# Mutating a nanobody against a PepSY-like protein

The target is a PepSY-like domain-containing protein from Terrimonas ferruginea: MKKILLLLLLPLFLLTSCEKEKTIDADDLPASANGFVDTHFPNEGITQVTRVWDDLRISYKVYLTNGARLDFNRQGDIIEMQCHSGLPDSVFPLLVLDYVRTHYPGVFIRGWERDHEIREVKLSNGLKLEFDKHGNFLRIDD

The starting binder is a 113-residue nanobody: QVQLQESGGGLVQPGGSLRLSCAASGTTVGEHIMGWYRQAPGKERELVASITSKGDIFYAESVEGRFTISRDNVKNTLYLQMNSLKPEDTAMYYCRDRKYGSWGQGTQVTVSS

This is the structural model for those sequences.
Amino acid sequence: MKKILLLLLLPLFLLTSCEKEKTIDADDLPASANGFVDTHFPNEGITQVTRVWDDLRISYKVYLTNGARLDFNRQGDIIEMQCHSGLPDSVFPLLVLDYVRTHYPGVFIRGWERDHEIREVKLSNGLKLEFDKHGNFLRIDD
Amino acid sequence: QVQLQESGGGLVQPGGSLRLSCAASGTTVGEHIMGWYRQAPGKERELVASITSKGDIFYAESVEGRFTISRDNVKNTLYLQMNSLKPEDTAMYYCRDRKYGSWGQGTQVTVSS
């Protein structure tokens, strides 16, 4: 029976979705993550939220209407950001902004990621720069 | 069609209090993330407070401890109780339904002698 097969395929298709990742409602994000989006991306909507389970860690990927992707840890702290058209100035320390504007005029920042004390910034020209948590430049990273 | 109607703004002296209301139709206040925003002259619109459908609340650092966001699901209304008002709180205040991206028309709050 085609109707019975379609019903079985629908539940089976949903069950074969990646168990490491699950689409969730934005209301299920930590309040601090929702606050971060509303503070720095006030004119954007959330198109999708994915909860990710990796190596006993929970994280959240948040996708915005401008194409940005924001990754938060379990506590709702920002850990990675990407936006091909550029990330807003409000997410960076002034020292980082001043460094990029001084040394790379006309280049904008489209990626950011933290790893312990290191903050990696990806520029529109493809370069990756490393800063400390206070915004001091450390090195160019290839 | 989502409609949001803010009210309760006005002129108040420093240290005073106001309670803003946002009456909603076409959406259910208790089922979506709702927020209060403000825009002072010459500045960008900024988040003041938000509340999720589960009741989780976020406040901007500049207002934490002085402002309280709340809602009444029976009246389908979002509130912002503003205490210990300062001149820097002077702004147009907007209600927003994040699911639909809708804004209200705003209500003016002026804190001045």

The site is a mostly helical stretch of the target from A26 to T39, followed by loop residues P42, E44 and I46. Acidic D27, D28 and D38 flank a central patch of A31, S32, N34 and G35. The nanobody meets it with its three binding loops (CDR1, CDR2 and CDR3) and framework residues Y37 and L47. Numbering is sequential along each chain and follows no antibody scheme.

Every structure here is computed, and every effect is a model's assessment of the interface rather than a measurement. Each round tests a mutation against the parent sequence, the best design so far.

## Round 1: R98H

The R98H variant is predicted to bind more weakly than the parent sequence. In CDR3, R98 forms a salt bridge with target D38, hydrogen-bonds to N34 and rests against N34 and I46. Histidine is shorter and mostly neutral, so it probably cannot replace those interactions, though the variant's placement is too uncertain to show this. R98 stays.

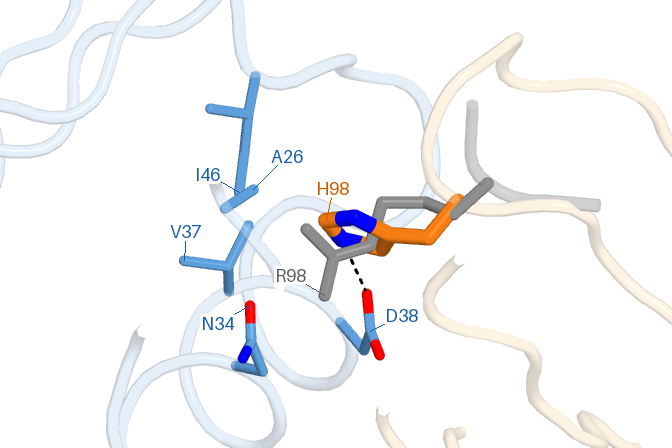
R98H with target A26, N34, V37, D38 and I46, showing the old side chain in gray, the new in orange and target residues in blue. Here and below, any dashes link polar atoms that lie close in one sampled model; only those that persist from model to model count as bonds in the text.

## Round 2: H32G

Carrying H32G, the modelled complex appears about as stable as before. The CDR1 histidine only grazes target D27, and glycine makes no lasting contact, so there seems little to lose. Elsewhere, binder Y37 shifts its hydrogen bond to the backbone of target D38. The mutation is not kept.

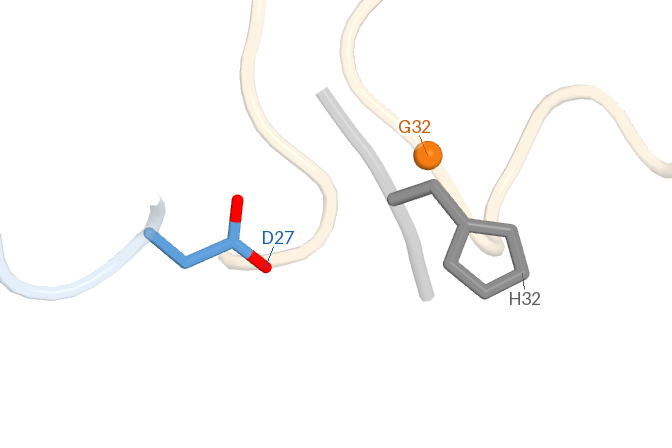
H32G beside target D27.

## Round 3: S53N

The computed verdict on S53N is that it destabilizes binding. In CDR2, S53 hydrogen-bonds to target D27. Asparagine can donate such bonds too, but its larger amide may not fit the same geometry. The variant cannot be placed reliably, and serine stays.

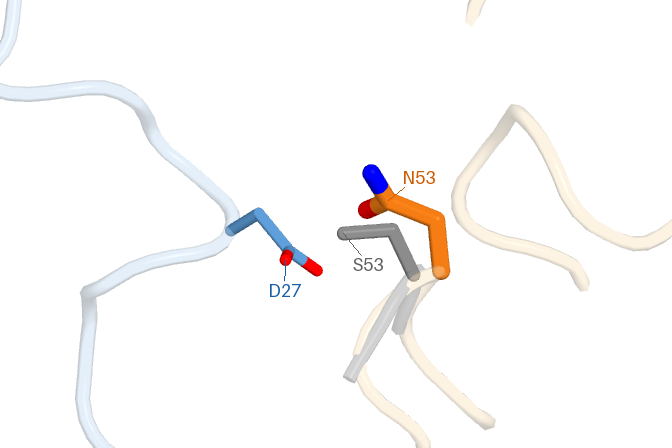
S53N beside target D27.

## Round 4: R96F

The outcome of R96F is a predicted loss of binding. This CDR3 arginine donates a hydrogen bond to the backbone of target P42, which a phenylalanine side chain cannot do. With no dependable structure for the variant, it is unclear whether that bond explains the result. The parent sequence is unchanged.

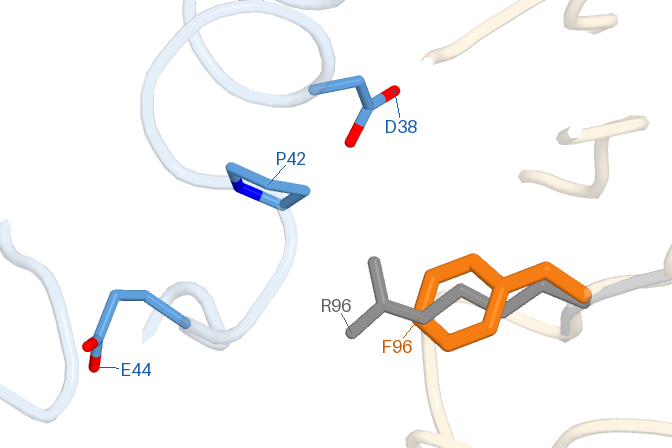
R96F laid onto the earlier design's pose, with target D38, P42 and E44.

## Round 5: I57L

Set against the parent sequence, I57L is a weaker binder in the model. I57, in CDR2, only brushes target A31, and leucine merely moves a branch in the side chain. The variant's binding mode is uncertain, and the contacts do not explain the loss. I57 stays.

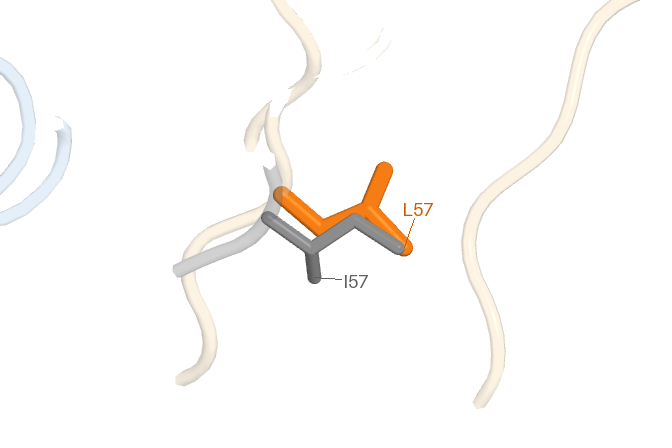
I57L, with no target residue close enough to draw.

## Round 6: F58L

With F58L, the predicted complex appears less stable. The CDR2 ring lies over target A31, S32 and G35, small residues that leave room for a flat side chain against the helix. Leucine probably covers this patch less well, although its position is unresolved. F58 stays.

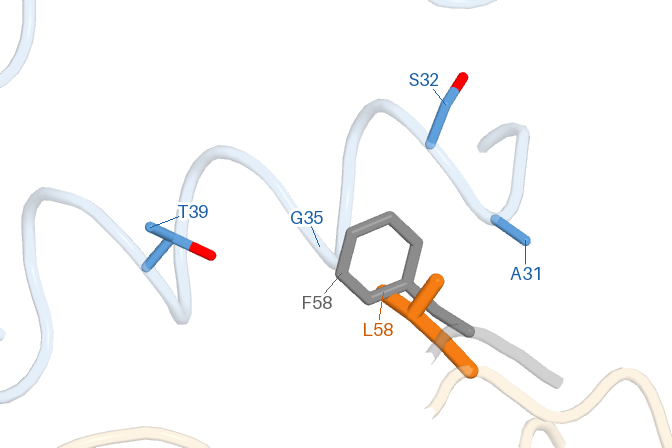
F58L with target A31, S32, G35 and T39.

## Round 7: D56V

D56V is predicted to destabilize binding. D56, in CDR2, has only a glancing contact with target A31, and the variant has no reliable placement, so contacts offer no explanation. Aspartate might help shape the loop in a way that branched valine cannot. The mutation is dropped.

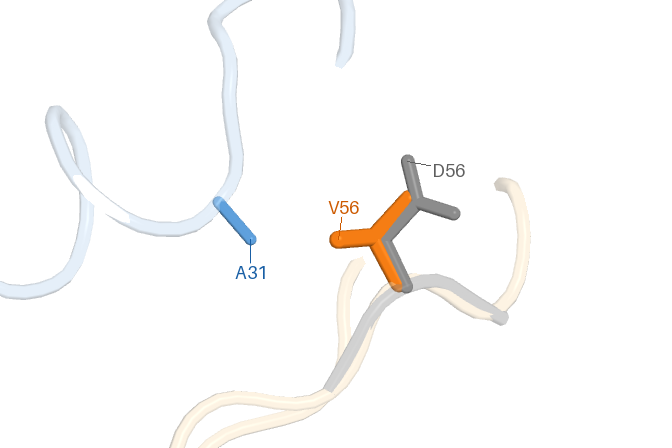
D56V laid onto the earlier design's pose, with target A31.

## Round 8: K54H

K54H brings no real change in predicted binding. The CDR2 lysine forms a salt bridge with target D28, whereas histidine hydrogen-bonds to D28 and leans against D27. Binder R98 also loses its packing against target N34. A polar partner for D28 may be enough without a full charge, but K54 stays.

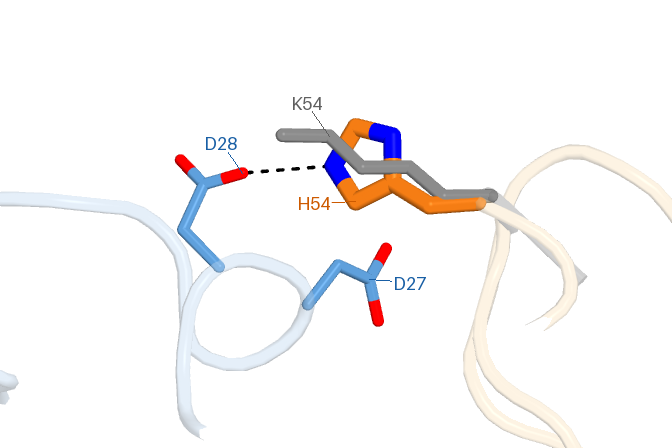
K54H with target D27 and D28.

## Round 9: S53Y

The S53Y variant is expected to bind more weakly than the parent sequence. Tyrosine keeps a hydroxyl but carries it far beyond where the CDR2 serine bonds to target D27, and no clear binding mode emerges. Together with S53N, this suggests that the position needs a small side chain. Serine stays.

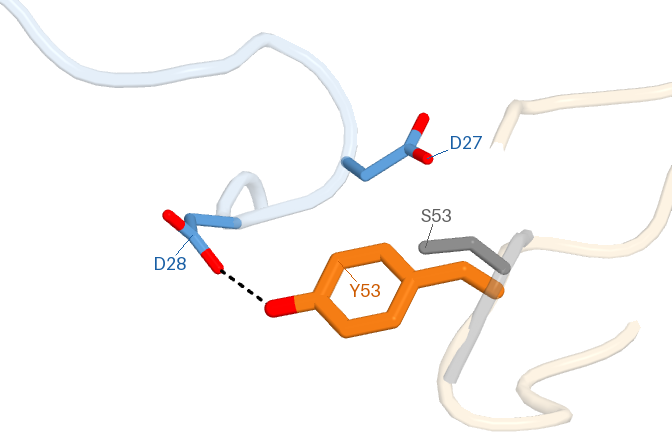
S53Y with target D27 and D28.

## Round 10: G101M

Carrying G101M, the modelled complex appears far more stable. The CDR3 glycine has no persistent target contact, while methionine settles against target E44 and G45. Its long, flexible side chain plausibly helps by extending the interface over this loop.

Meanwhile, binder Y37 moves its hydrogen bond to the backbone of target D38, and binder R98 loses its packing against N34. G101M joins the parent sequence.

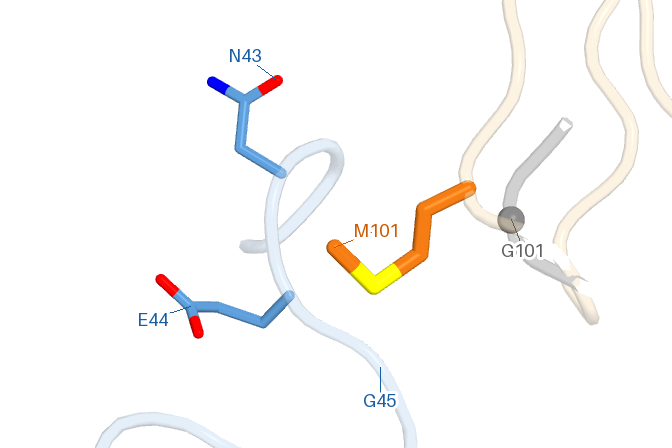
G101M with target N43, E44 and G45.

## Round 11: F58Y

The computed verdict on F58Y is neutral. Tyrosine covers target A31, S32 and G35 as the CDR2 phenylalanine does, and binder M101 picks up a contact with target N43. The shared ring seems to matter more than the added hydroxyl. F58 stays.

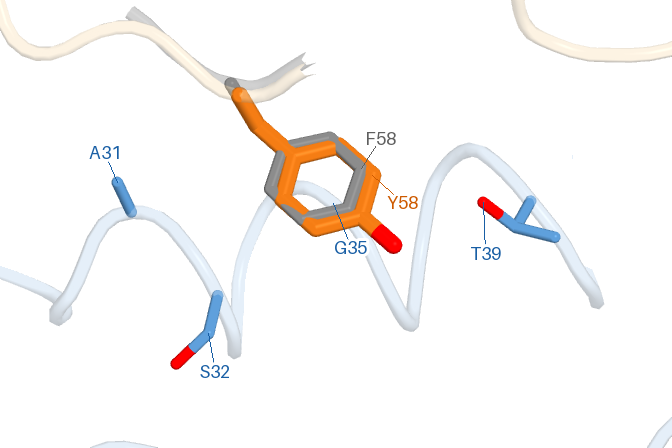
F58Y with target A31, S32, G35 and T39.

## Round 12: F58R

The outcome of F58R is a large predicted loss of binding. A flexible, charged chain replaces the CDR2 ring over target A31, S32 and G35, and the model cannot settle on an arrangement. The patch offers no counter-charge, so arginine probably gives up packing for little return. It is discarded.

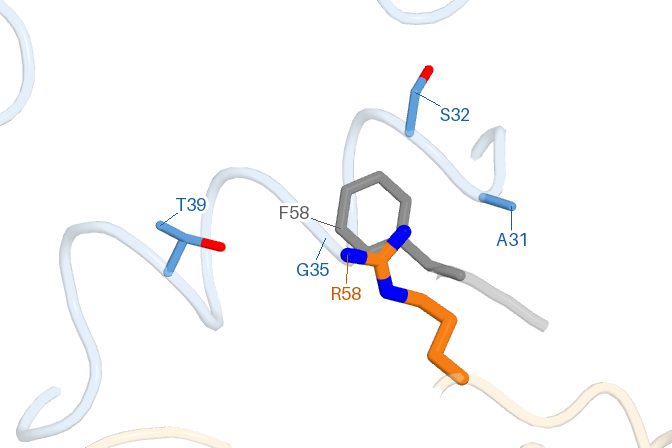
F58R with target A31, S32, G35 and T39.

## Round 13: T52M

Set against the parent sequence, T52M is a stronger predicted binder. The CDR2 threonine sits against target D27, whereas methionine reaches N34. Binder R98 regains its packing against N34 too, though Y37 loses its bond to the backbone of target D38. Fuller packing around N34 may account for the gain. T52M is carried forward with G101M.

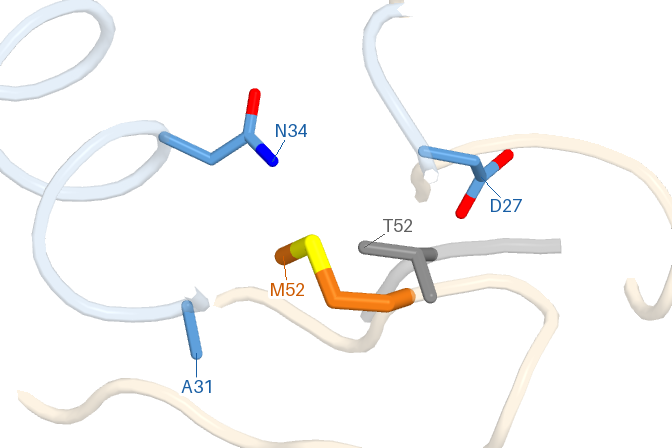
T52M with target D27, A31 and N34.

## Round 14: I57L

With I57L in the updated parent sequence, the modelled complex appears about equally stable. Either CDR2 residue only skims target A31. Binder M101 gains contact with target E44, while binder F58 and R98 lose packing against A31 and N34, respectively. The same mutation is unfavorable in round 5, so its effect may depend on the surrounding sequence. I57 stays.

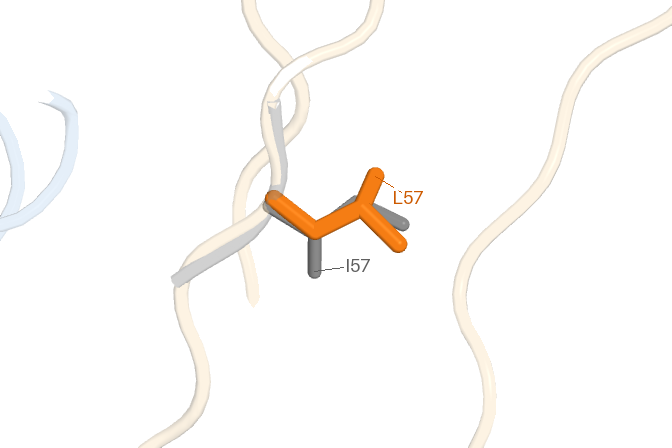
I57L, with no target residue near enough to show.

## Round 15: R96W

R96W is predicted to stabilize binding. In the current parent sequence, this CDR3 arginine has a salt bridge with target D38 as well as its bond to the P42 backbone. Tryptophan gives up both and lies against D38. Binder Y37 regains its bond to the D38 backbone and contacts target P42, while binder I33 and M101 lose contact with A26 and G45, respectively.

The broad ring may repay the lost polar bonds through packing. Phenylalanine is unfavorable here in round 4, but that test uses an earlier parent sequence, so ring size and background cannot be separated. R96W is kept.

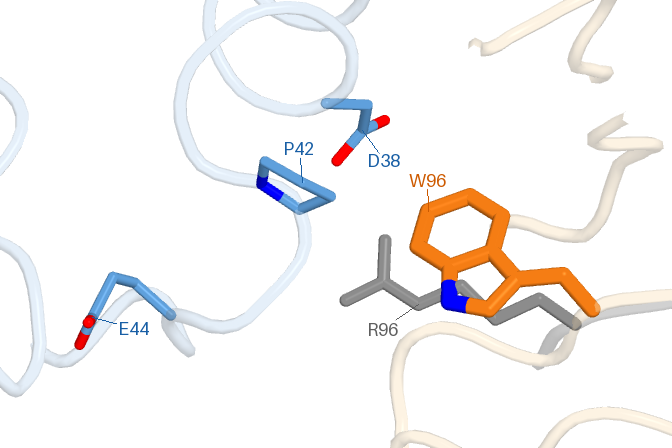
R96W with target D38, P42 and E44.

## Round 16: T28L

T28L produces no real change in predicted binding. Neither threonine nor leucine at this CDR1 position keeps in touch with the target, so the extra hydrophobic surface apparently finds no partner. T28 stays.

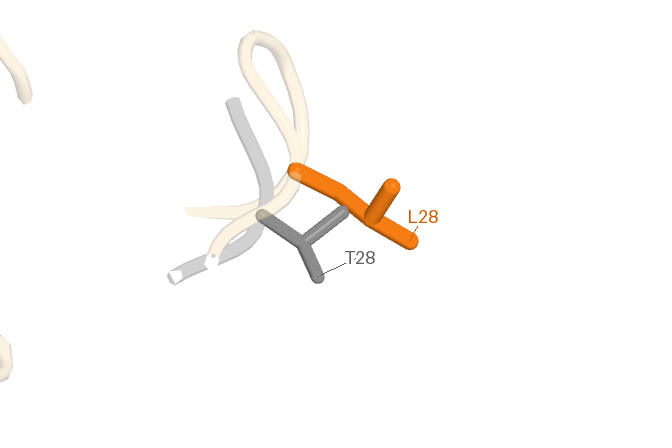
T28L, with no target residue close enough to draw.

## The final design: T52M+R96W+G101M

The best design overall is predicted to bind far better than the start, with a confidently modelled interface: QVQLQESGGGLVQPGGSLRLSCAASGTTVGEHIMGWYRQAPGKERELVASIMSKGDIFYAESVEGRFTISRDNVKNTLYLQMNSLKPEDTAMYYCWDRKYMSWGQGTQVTVSS

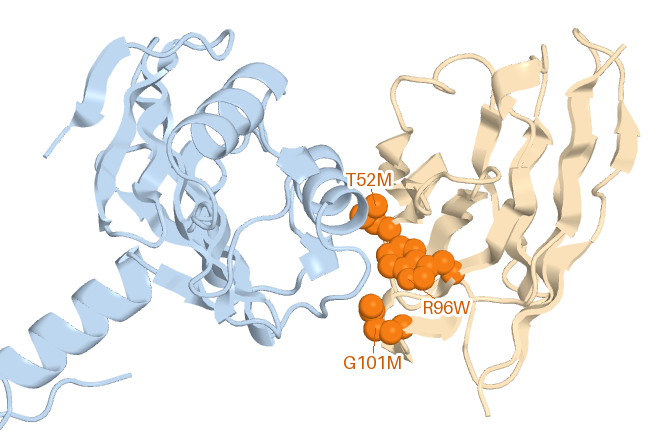
The final complex, with the target in pale blue, the binder in pale orange and side chains that differ from the start as orange spheres.

## What this target wants from a binder

The predictions favor polar partners for the target's aspartates: a small serine at binder position 53 for D27, lysine or histidine at 54 for D28, and arginine at 98 for D38 and neighboring N34. Between them, the patch around target A31 and G35 suits phenylalanine or tyrosine at 58. Binder I33, Y37 and L47 also line the interface, though no round tests them.

The predicted gains come from large hydrophobic side chains within reach of the target: methionine at 52 against N34, tryptophan at 96 against D38, and methionine at 101. M101 gives the largest step, but its loop contacts do not persist in the final model, so the reason remains uncertain.

The predictions argue against enlarging binder S53, swapping R98 for histidine, or replacing the ring at 58 with leucine or, especially, arginine. D56V and R96F are also unfavorable in the starting sequence, while H32G and T28L, at positions with little or no target contact, offer no computed benefit.